# A Nanobody Against a GntR-Type Helix-Turn-Helix Protein

The starting design was a 115-residue nanobody that sat against a largely helical patch of its target, an HTH gntR-type domain-containing protein from Actinomycetes. All structures and binding outcomes described here were computed, not measured.

Target sequence: MVERTGRAGYLQIADDLRERIRTGEMAPGSPLPSTARLAETYEVSLGVVKMAVGILRTEGLVVGQQGKGVFVREGAAPEPSGTSEDPLTEIRAALREQSRRIERLEATVAELGGRSASAKK

Starting nanobody: QLQLVESGGGLVQAGGSMRLSCAASRNIQTYKVGWHRQAPGKQRELVAYIAINKIDYADSVKGRFTISRDNTKNTVYLQMNSLKVEDTAVYYCAAEDVLTGYTYWGQGTQVTVSS

The predicted pose of the binder on its target:
């Protein structure tokens, strides 16, 4: 079933720019089009563009340079040659690490719960 | 770069329904995506399009056709209900990258509505 979600325009714009950075279409160190140019291009308000770029800045994909605009951060581009498996490999590694941390926390909570159950009201 | 693959066309009786799909090789949620059709001997015409905050239809299909997208599958759909013989055409998916102005086209899918 196809669901029509009300995903905000600024999130869609952020997704588009993120993908272009990820694929190298927008190279590290290169400037983004100005806020005004992006607003005209996507046919949205300046505020919507500022929100979208703000998301990319929070994610560490772009940096602002006072008086010069917004640039793709120098270490942002993913390696294009690993298109089949490298992103999945990184995600799997991150998920395994988080799973290990969760497992350790659960074990700690179980030990505390066991001791707490005998001492608590 | 961007590849578009249409599917879902075929033969259908008048009054019937059909759903076309346009699968993209990458995310196109900010593109202006349109379904166009070309009947024999006619000019290609826009039928429906979808953009970030806008959906629009040709007058001839309003109320019968619905365009939608599933961004998780990079796919745009055209649901066609209450089909008429005059809807018979080759249907093309087109996606315009609004940043570059370049338009990518699929190869088209035949829709034939029999009376």
């Amino acid at each position: 079933m196809v669901e029509r979600t009300g995903r905000a325009g600024y999130l869609q714009i952020a997704d588009d720019l993120r993908e272009r950075i990820r694929t190298g279409e927008m190279a590290p160190g290169s400037p983004l089009p100005s806020t005004a140019r992006l607003a005209e291009t996507y046919e949205v308000s300046l505020g919507v563009v500022k929100m979208a770029v703000g998301i990319l800045r929070t994610e560490g994909l772009v940096v602002g340079q006072q008086g010069k605009g917004v640039f793709v951060r120098e270490g942002a581009a993913p390696e294009p040659s690993g298109t089949s498996e490298d992103p999945l490999t990184e995600i799997r590694a991150a998920l395994r690490e988080q799973s290990r941390r969760i497992e350790r926390l659960e074990a700690t909570v179980a030990e505390l719960g066991g001791r707490s159950a005998s001492a608590k009201k | 770069q961007l590849q578009l693959v249409e599917s879902g066309g075929g033969l259908v009786q008048a009054g019937g329904s059909m759903r076309l799909s346009c699968a993209a090789s990458r995310n196109i949620q900010t593109y202006k995506v349109g379904w166009h059709r070309q009947a024999p001997g006619k000019q290609r015409e826009l039928v429906a399009y979808i953009a970030i905050n806008k959906i629009d239809y040709a007058d001839s299909v309003k109320g019968r056709f619905t365009i939608s997208r599933d961004n998780t599958k990079n796919t745009v759909y055209l649901q066609m209900n209450s089909l008429k013989v005059e809807d018979t055409a080759v249907y093309y998916c087109a996606a315009e990258d609004v940043l570059t102005g370049y338009t990518y086209w699929g190869q088209g899918t035949q829709v034939t509505v029999s009376s």

Residues are numbered sequentially along each chain, not by an antibody scheme.

All three binding loops converged on the target's Tyr42, which touched Thr30 of CDR1, Ile52 of CDR2, and Val98 and Leu99 of CDR3. Around this center, the binder's Gln29 and Thr30 hydrogen-bonded to the target's Asp15 and Asp16, respectively. Salt bridges joined binder Arg26 to target Glu25, binder Lys32 to target Glu43, and binder Asp97 to target Arg20.

Each mutant was compared with its parent, the best design up to that point.

## I52N

Per the model, binding after I52N moved downward relative to the starting design. In CDR2, Ile52 had rested against the target's Ile13 and Tyr42, whereas the mutant could not be placed reliably. Asparagine is similar in size but polar, and probably suited this nonpolar surface poorly. Isoleucine stayed.

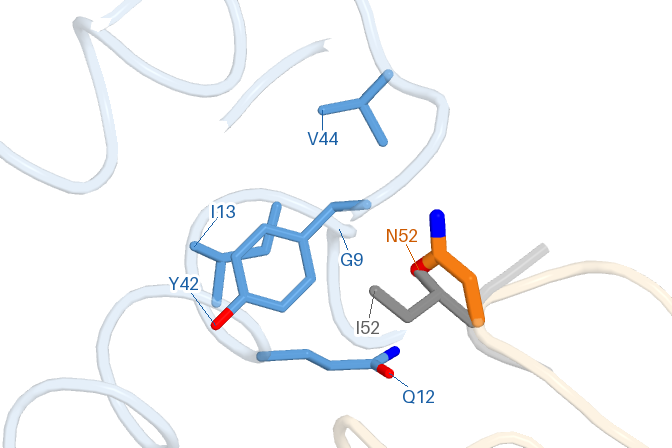
I52N overlaid on the parent's pose near target Ile13, Tyr42 and Val44, with the old side chain gray, the new one orange and target residues blue. In every panel, a dashed line is a polar contact in that particular model; the description keeps to bonds found in a majority of the models.

## V98K

Set against its parent, the V98K mutant was predicted to bind more tightly. Like valine, the new CDR3 lysine lay against the target's Thr41 and Tyr42, but the pose shifted and binder Lys32 lost its salt bridge to target Glu43. These contacts did not explain the gain. The mutant became the parent.

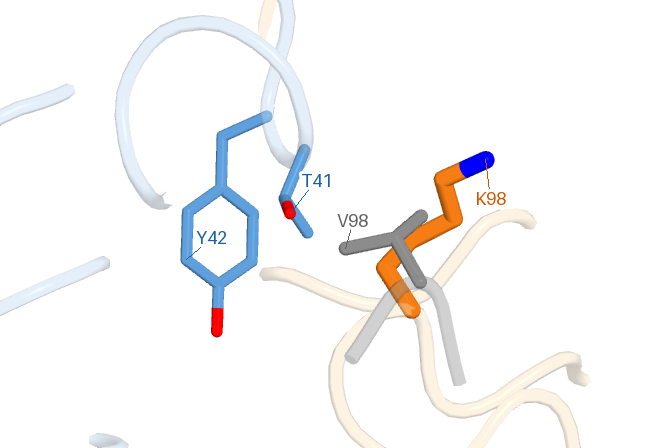
V98K beside target Thr41 and Tyr42.

## I55W, D97E and K98L

Together, I55W, D97E and K98L were a predicted loss for binding. In a shifted pose, Trp55 of CDR2 reached the target's Val2, where isoleucine had lacked a steady partner, and binder Ile52 gained target Val44. In CDR3, Glu97 kept the salt bridge to target Arg20 and also leaned against it, while Leu98 still met target Thr41 and Tyr42. The added contacts gave no clear reason for the decline, and none of the mutations was kept.

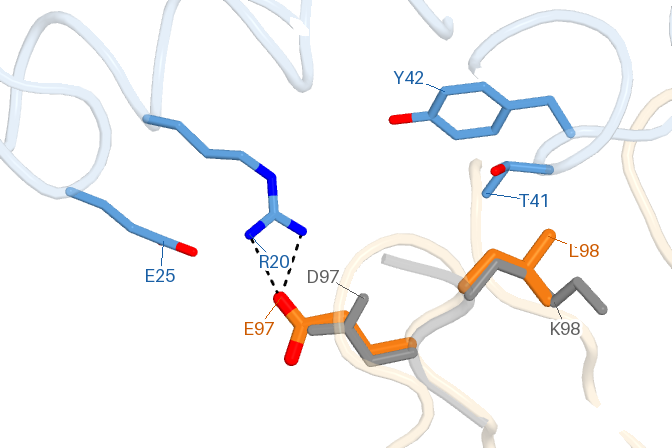
K98L and D97E near target Arg20, Glu25, Thr41 and Tyr42, with the parent overlaid on the new pose.

## Y31F, N53D and D97R

The combination of Y31F, N53D and D97R was predicted to strongly disfavor complex formation. It gave no dependable pose and was set aside. Tyr31 of CDR1 had only grazed target Asp16 and Arg20, as Asn53 of CDR2 had grazed target Glu43 and Val44. The charge reversal at position 97 was the likeliest culprit, since it replaced the partner of target Arg20 with another cation, although the other mutations could have contributed.

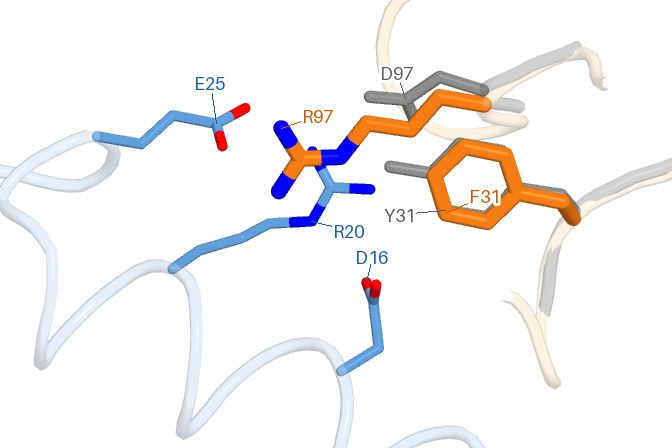
D97R and Y31F overlaid on the parent's pose near target Asp16, Arg20 and Glu25.

## D97Q

Within CDR3, D97Q strongly disfavored modelled binding. Glutamine can form hydrogen bonds but lacks the charge with which Asp97 had paired with target Arg20, and no credible complex emerged. This single mutation suggested that the salt bridge outweighed any repulsion from the target's nearby Glu25. Aspartate was retained.

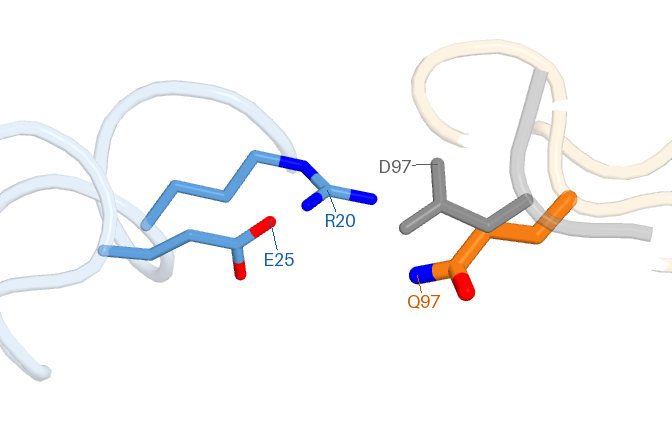
D97Q beside target Arg20 and Glu25.

## T30E, D97W and L99Y

After T30E, D97W and L99Y, computed binding fell far below that of the parent, which was kept. Binder Thr30 had fitted among target Gln12, Ile13, Asp16 and Tyr42, and a glutamate there would bring negative charge toward Asp16. In CDR3, bulky aromatics replaced both the salt-bridging aspartate and the leucine lying on target Arg20 and Tyr42. The mutant had no reliable pose, and any of these changes could have been responsible.

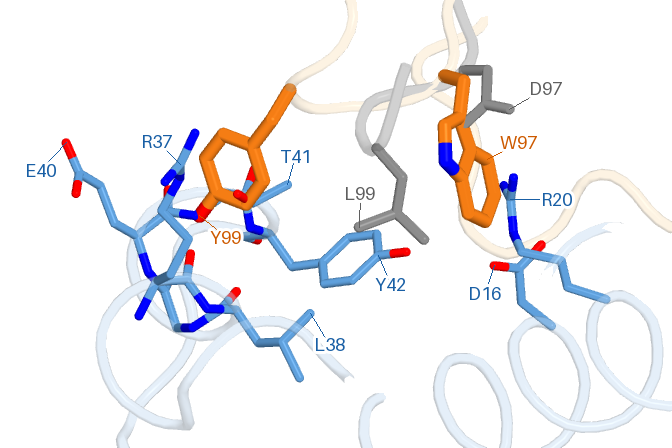
L99Y and D97W overlaid on the parent's pose near target Asp16, Arg20, Leu38, Thr41 and Tyr42.

## R26K, K54N and D97T

The mutant carrying R26K, K54N and D97T was expected to bind far more weakly than its parent. Arg26 of CDR1 had by now paired with target Asp16, and lysine preserved its charge. Lys54 of CDR2 had merely brushed target Glu43. Suspicion therefore fell mainly on Thr97, which could not form a salt bridge with target Arg20. The binding geometry was unresolved, and the mutations were dropped.

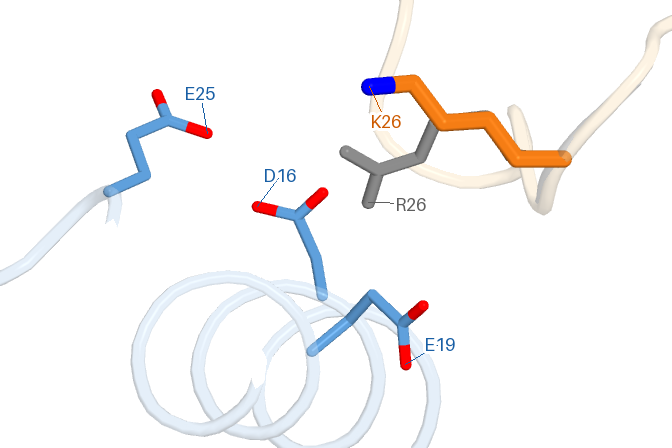
R26K overlaid on the parent's pose near target Asp16, Glu19 and Glu25.

## Q29F

Q29F was a predicted win for binding. This CDR1 position gave up its hydrogen bond to target Asp15, kept its contact with Gln12 and extended onto Gly9. A glycine leaves a helix surface open, which may have given the ring room to settle.

Elsewhere, binder Arg26 met target Glu19, binder Ile52 met target Val44, and the framework's Arg69 formed a salt bridge with target Glu3. Binder Thr30 and Lys98 lost touch with target Gln12 and Thr41, respectively. The benefit may thus have been spread across the interface. This mutant became the parent.

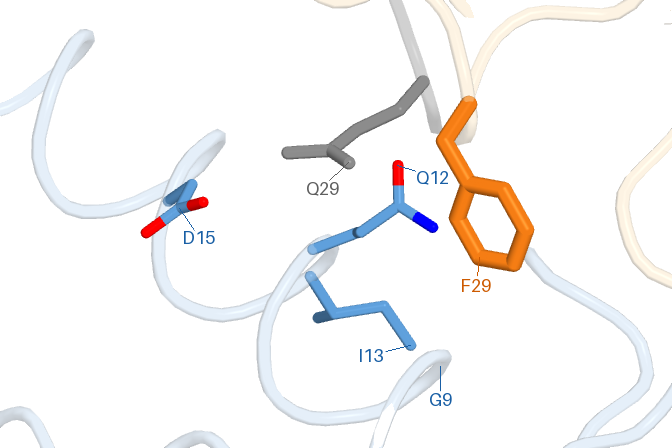
Q29F beside target Gly9, Gln12, Ile13 and Asp15.

## F29L, T30Q and K54V

In the model, F29L, T30Q and K54V together heavily disfavored complex formation. They removed the ring lying on target Gly9 and Gln12, the threonine bonded to target Asp16, and a lysine that scarcely reached target Val2. Glutamine may have been too long for the threonine's niche, but its effect was not isolated and no trustworthy pose was obtained. The parent stood.

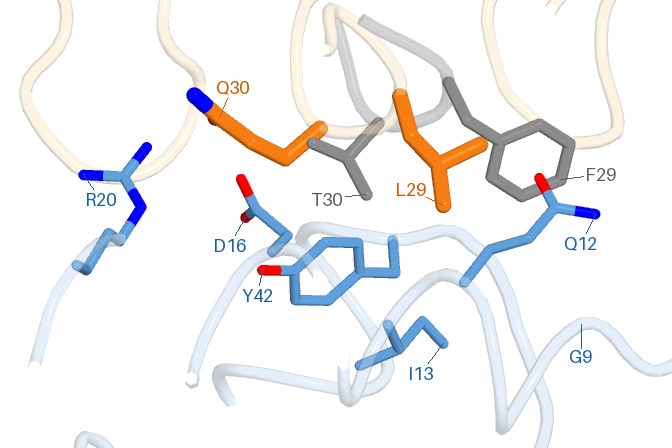
T30Q and F29L near target Gly9, Gln12, Ile13, Asp16 and Tyr42.

## I55N, D97N and L99R

Across CDR2 and CDR3, I55N, D97N and L99R greatly weakened predicted binding. Binder Ile55 had made only glancing contact with target Met1, but Asp97 and Leu99 had both engaged target Arg20. Neutralizing one and making the other positive plausibly turned attraction into repulsion. The mutant could not be positioned with confidence and was discarded.

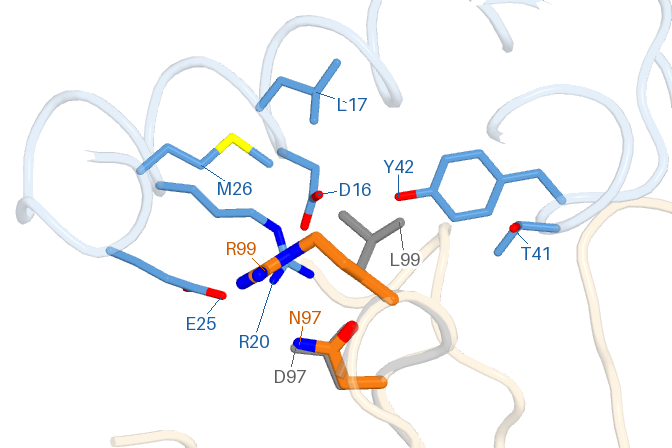
L99R and D97N overlaid on the parent's pose near target Arg20, Glu25, Met26 and Tyr42.

## N53Y

With N53Y, modelled binding moved down from the parent's level. Asn53 in CDR2 had hydrogen-bonded to the backbone of target Glu43. Tyrosine instead lay against target Met1 and Val44, and the salt bridge from binder Arg69 to target Glu3 disappeared. The new packing apparently did not repay the lost polar contacts, and asparagine stayed.

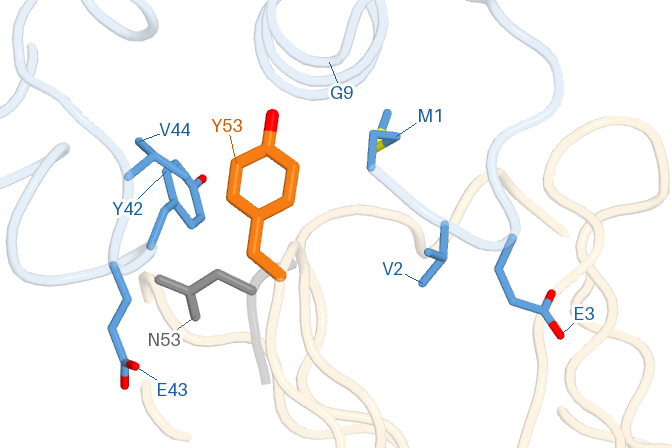
N53Y near target Met1, Glu3, Glu43 and Val44.

## F29T, K54R and K98P

Compared with its parent, the mutant bearing F29T, K54R and K98P was predicted to bind more tightly. The pose shifted. Thr29 kept contact with target Gln12 but not Gly9, while Arg54 formed a salt bridge with target Glu43. Pro98 stayed against target Tyr42 and added a backbone hydrogen bond to Thr41. Proline restricts backbone motion and may have steadied CDR3.

Binder Lys32 now lay along target Glu43 and bonded to the backbone of Thr41. Binder Thr30 regained target Gln12, while Arg26 left target Asp16 and Glu19 and escaped the like charge of Arg20. No single mutation could be credited, and all three were carried forward.

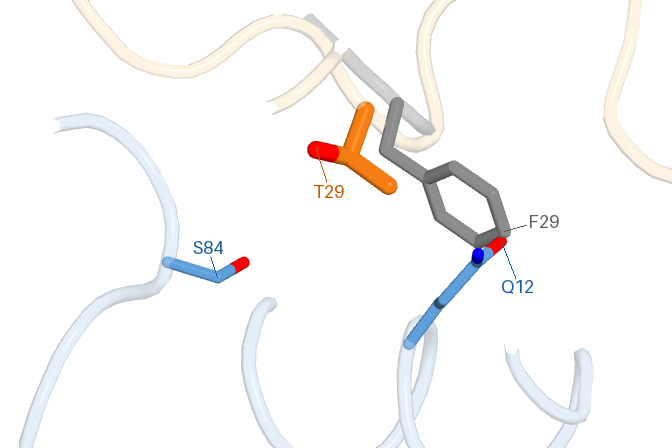
F29T near target Gln12 and Ser84, with the parent overlaid on the new pose.

## T30P, K32S and P98R

T30P, K32S and P98R amounted to a heavy loss in predicted binding. Proline at position 30 had neither a hydroxyl nor a backbone NH to offer target Asp16. Serine at 32 lacked the reach and charge to pair with target Glu43, and arginine at 98 removed the rigid ring beside target Tyr42. No reliable pose resulted, and the effects could not be separated. The parent was kept.

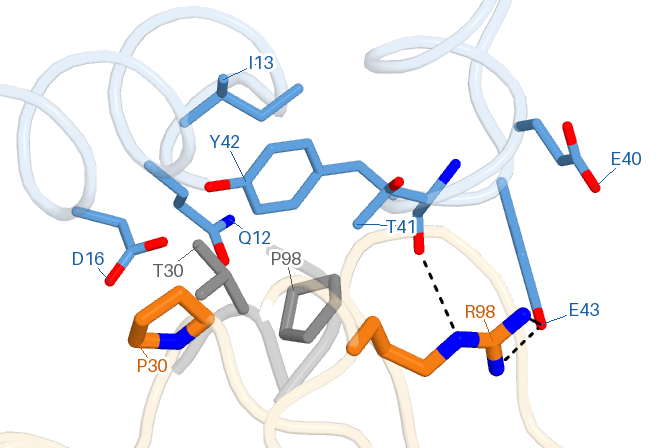
T30P and P98R near target Gln12, Asp16, Thr41 and Tyr42.

## N27K

N27K was predicted to leave complex formation essentially unaffected. Neither asparagine nor lysine at this CDR1 position held a lasting contact with the target, so the added charge presumably had little to act on. The mutation was not adopted.

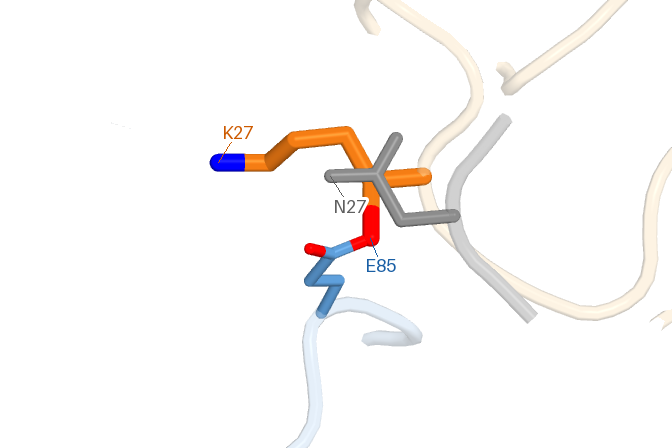
N27K with target Glu85.

## K32T

Within CDR1, K32T strongly disfavored computed binding. Lysine had stretched along target Glu43, paired with its carboxylate and bonded to the backbone of Thr41. Short, neutral threonine probably could not do the same, and the mutant had no convincing pose. An earlier parent had improved despite losing this salt bridge, so the lysine's value may have depended on the pose and its other contacts. Lys32 stayed.

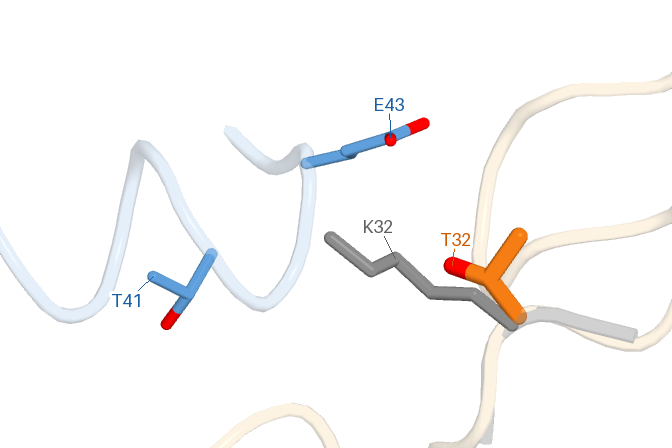
K32T overlaid on the parent's pose beside target Thr41 and Glu43.

## D97W

Per the model, binding after D97W dropped steeply relative to the parent. A large neutral ring replaced the CDR3 carboxylate that had paired with target Arg20, and no dependable complex was found. As with glutamine, loss of the charge was the simplest explanation. Asp97 was retained.

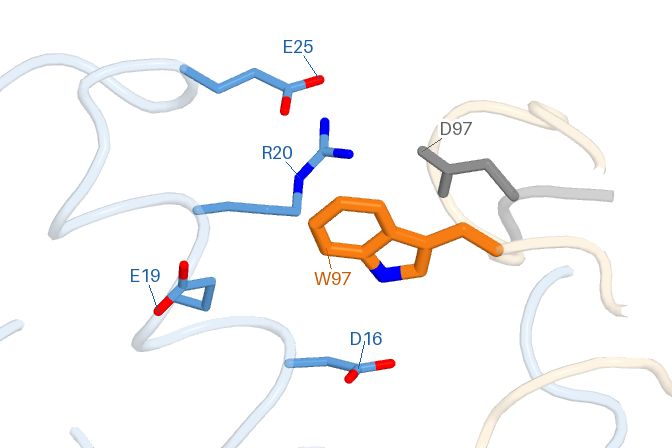
D97W near target Asp16, Glu19, Arg20 and Glu25.

## I28V

The I28V mutant was expected to bind more weakly than its parent. Neither residue at this CDR1 position touched the target consistently. However, binder Lys32 lost its hydrogen bond to the backbone of target Thr41, while binder Pro98 gained packing against that residue. Removing one carbon may have altered the loop's internal support, though the evidence was indirect. Isoleucine stayed.

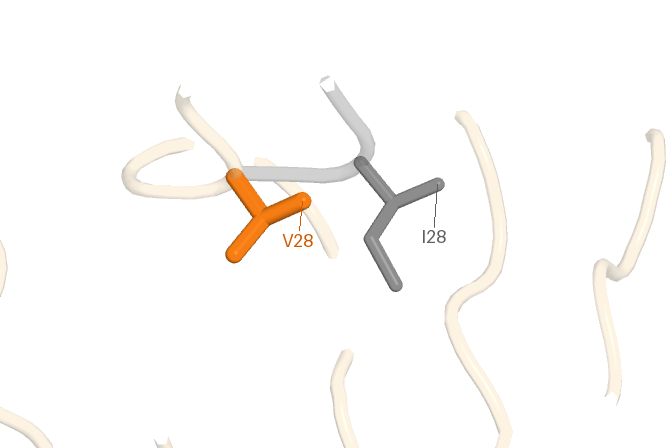
I28V, with no target residue near enough to be drawn.

## The Best Design

The best design was the mutant produced by F29T, K54R and K98P. It differed from the start by Q29T, K54R and V98P, and was predicted to bind far better, with a confidently modelled interface.

Final nanobody: QLQLVESGGGLVQAGGSMRLSCAASRNITTYKVGWHRQAPGKQRELVAYIAINRIDYADSVKGRFTISRDNTKNTVYLQMNSLKVEDTAVYYCAAEDPLTGYTYWGQGTQVTVSS

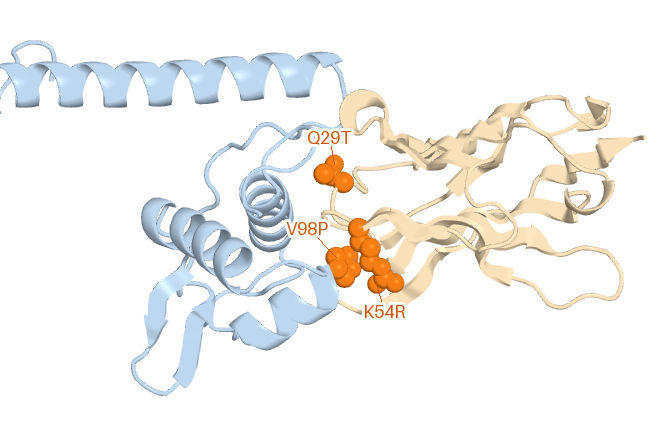
The whole final complex, with the target pale blue, the binder pale orange and side chains that differ from the start as orange spheres.

## What This Target Wants from a Binder

The predictions favored two charged anchors on the binder: aspartate at 97 facing target Arg20, and lysine at 32 facing target Glu43 and the Thr41 backbone. In the best design, binder Arg54 and Tyr49 also engaged Glu43.

Between these anchors, the favored side chains were compact or aliphatic. Binder Thr30 bonded to target Asp16 while touching Gln12, Ile13 and Tyr42. Binder Ile52 covered target Ile13 and Val44, Pro98 met target Thr41 and Tyr42, and Leu99 rested on target Arg20, Met26 and Pro33. Positions 30 and 99 were changed only in combinations, so their requirements were less certain. Positions 29 and 98 accepted quite different side chains, and 27 tolerated lysine.

Above all, the predictions argued against removing the negative charge at 97, since every such mutant fared far worse. They also disfavored a short neutral residue at 32, a polar one at 52, tyrosine at 53, and trimming Ile28, even though it had no steady contact with the target.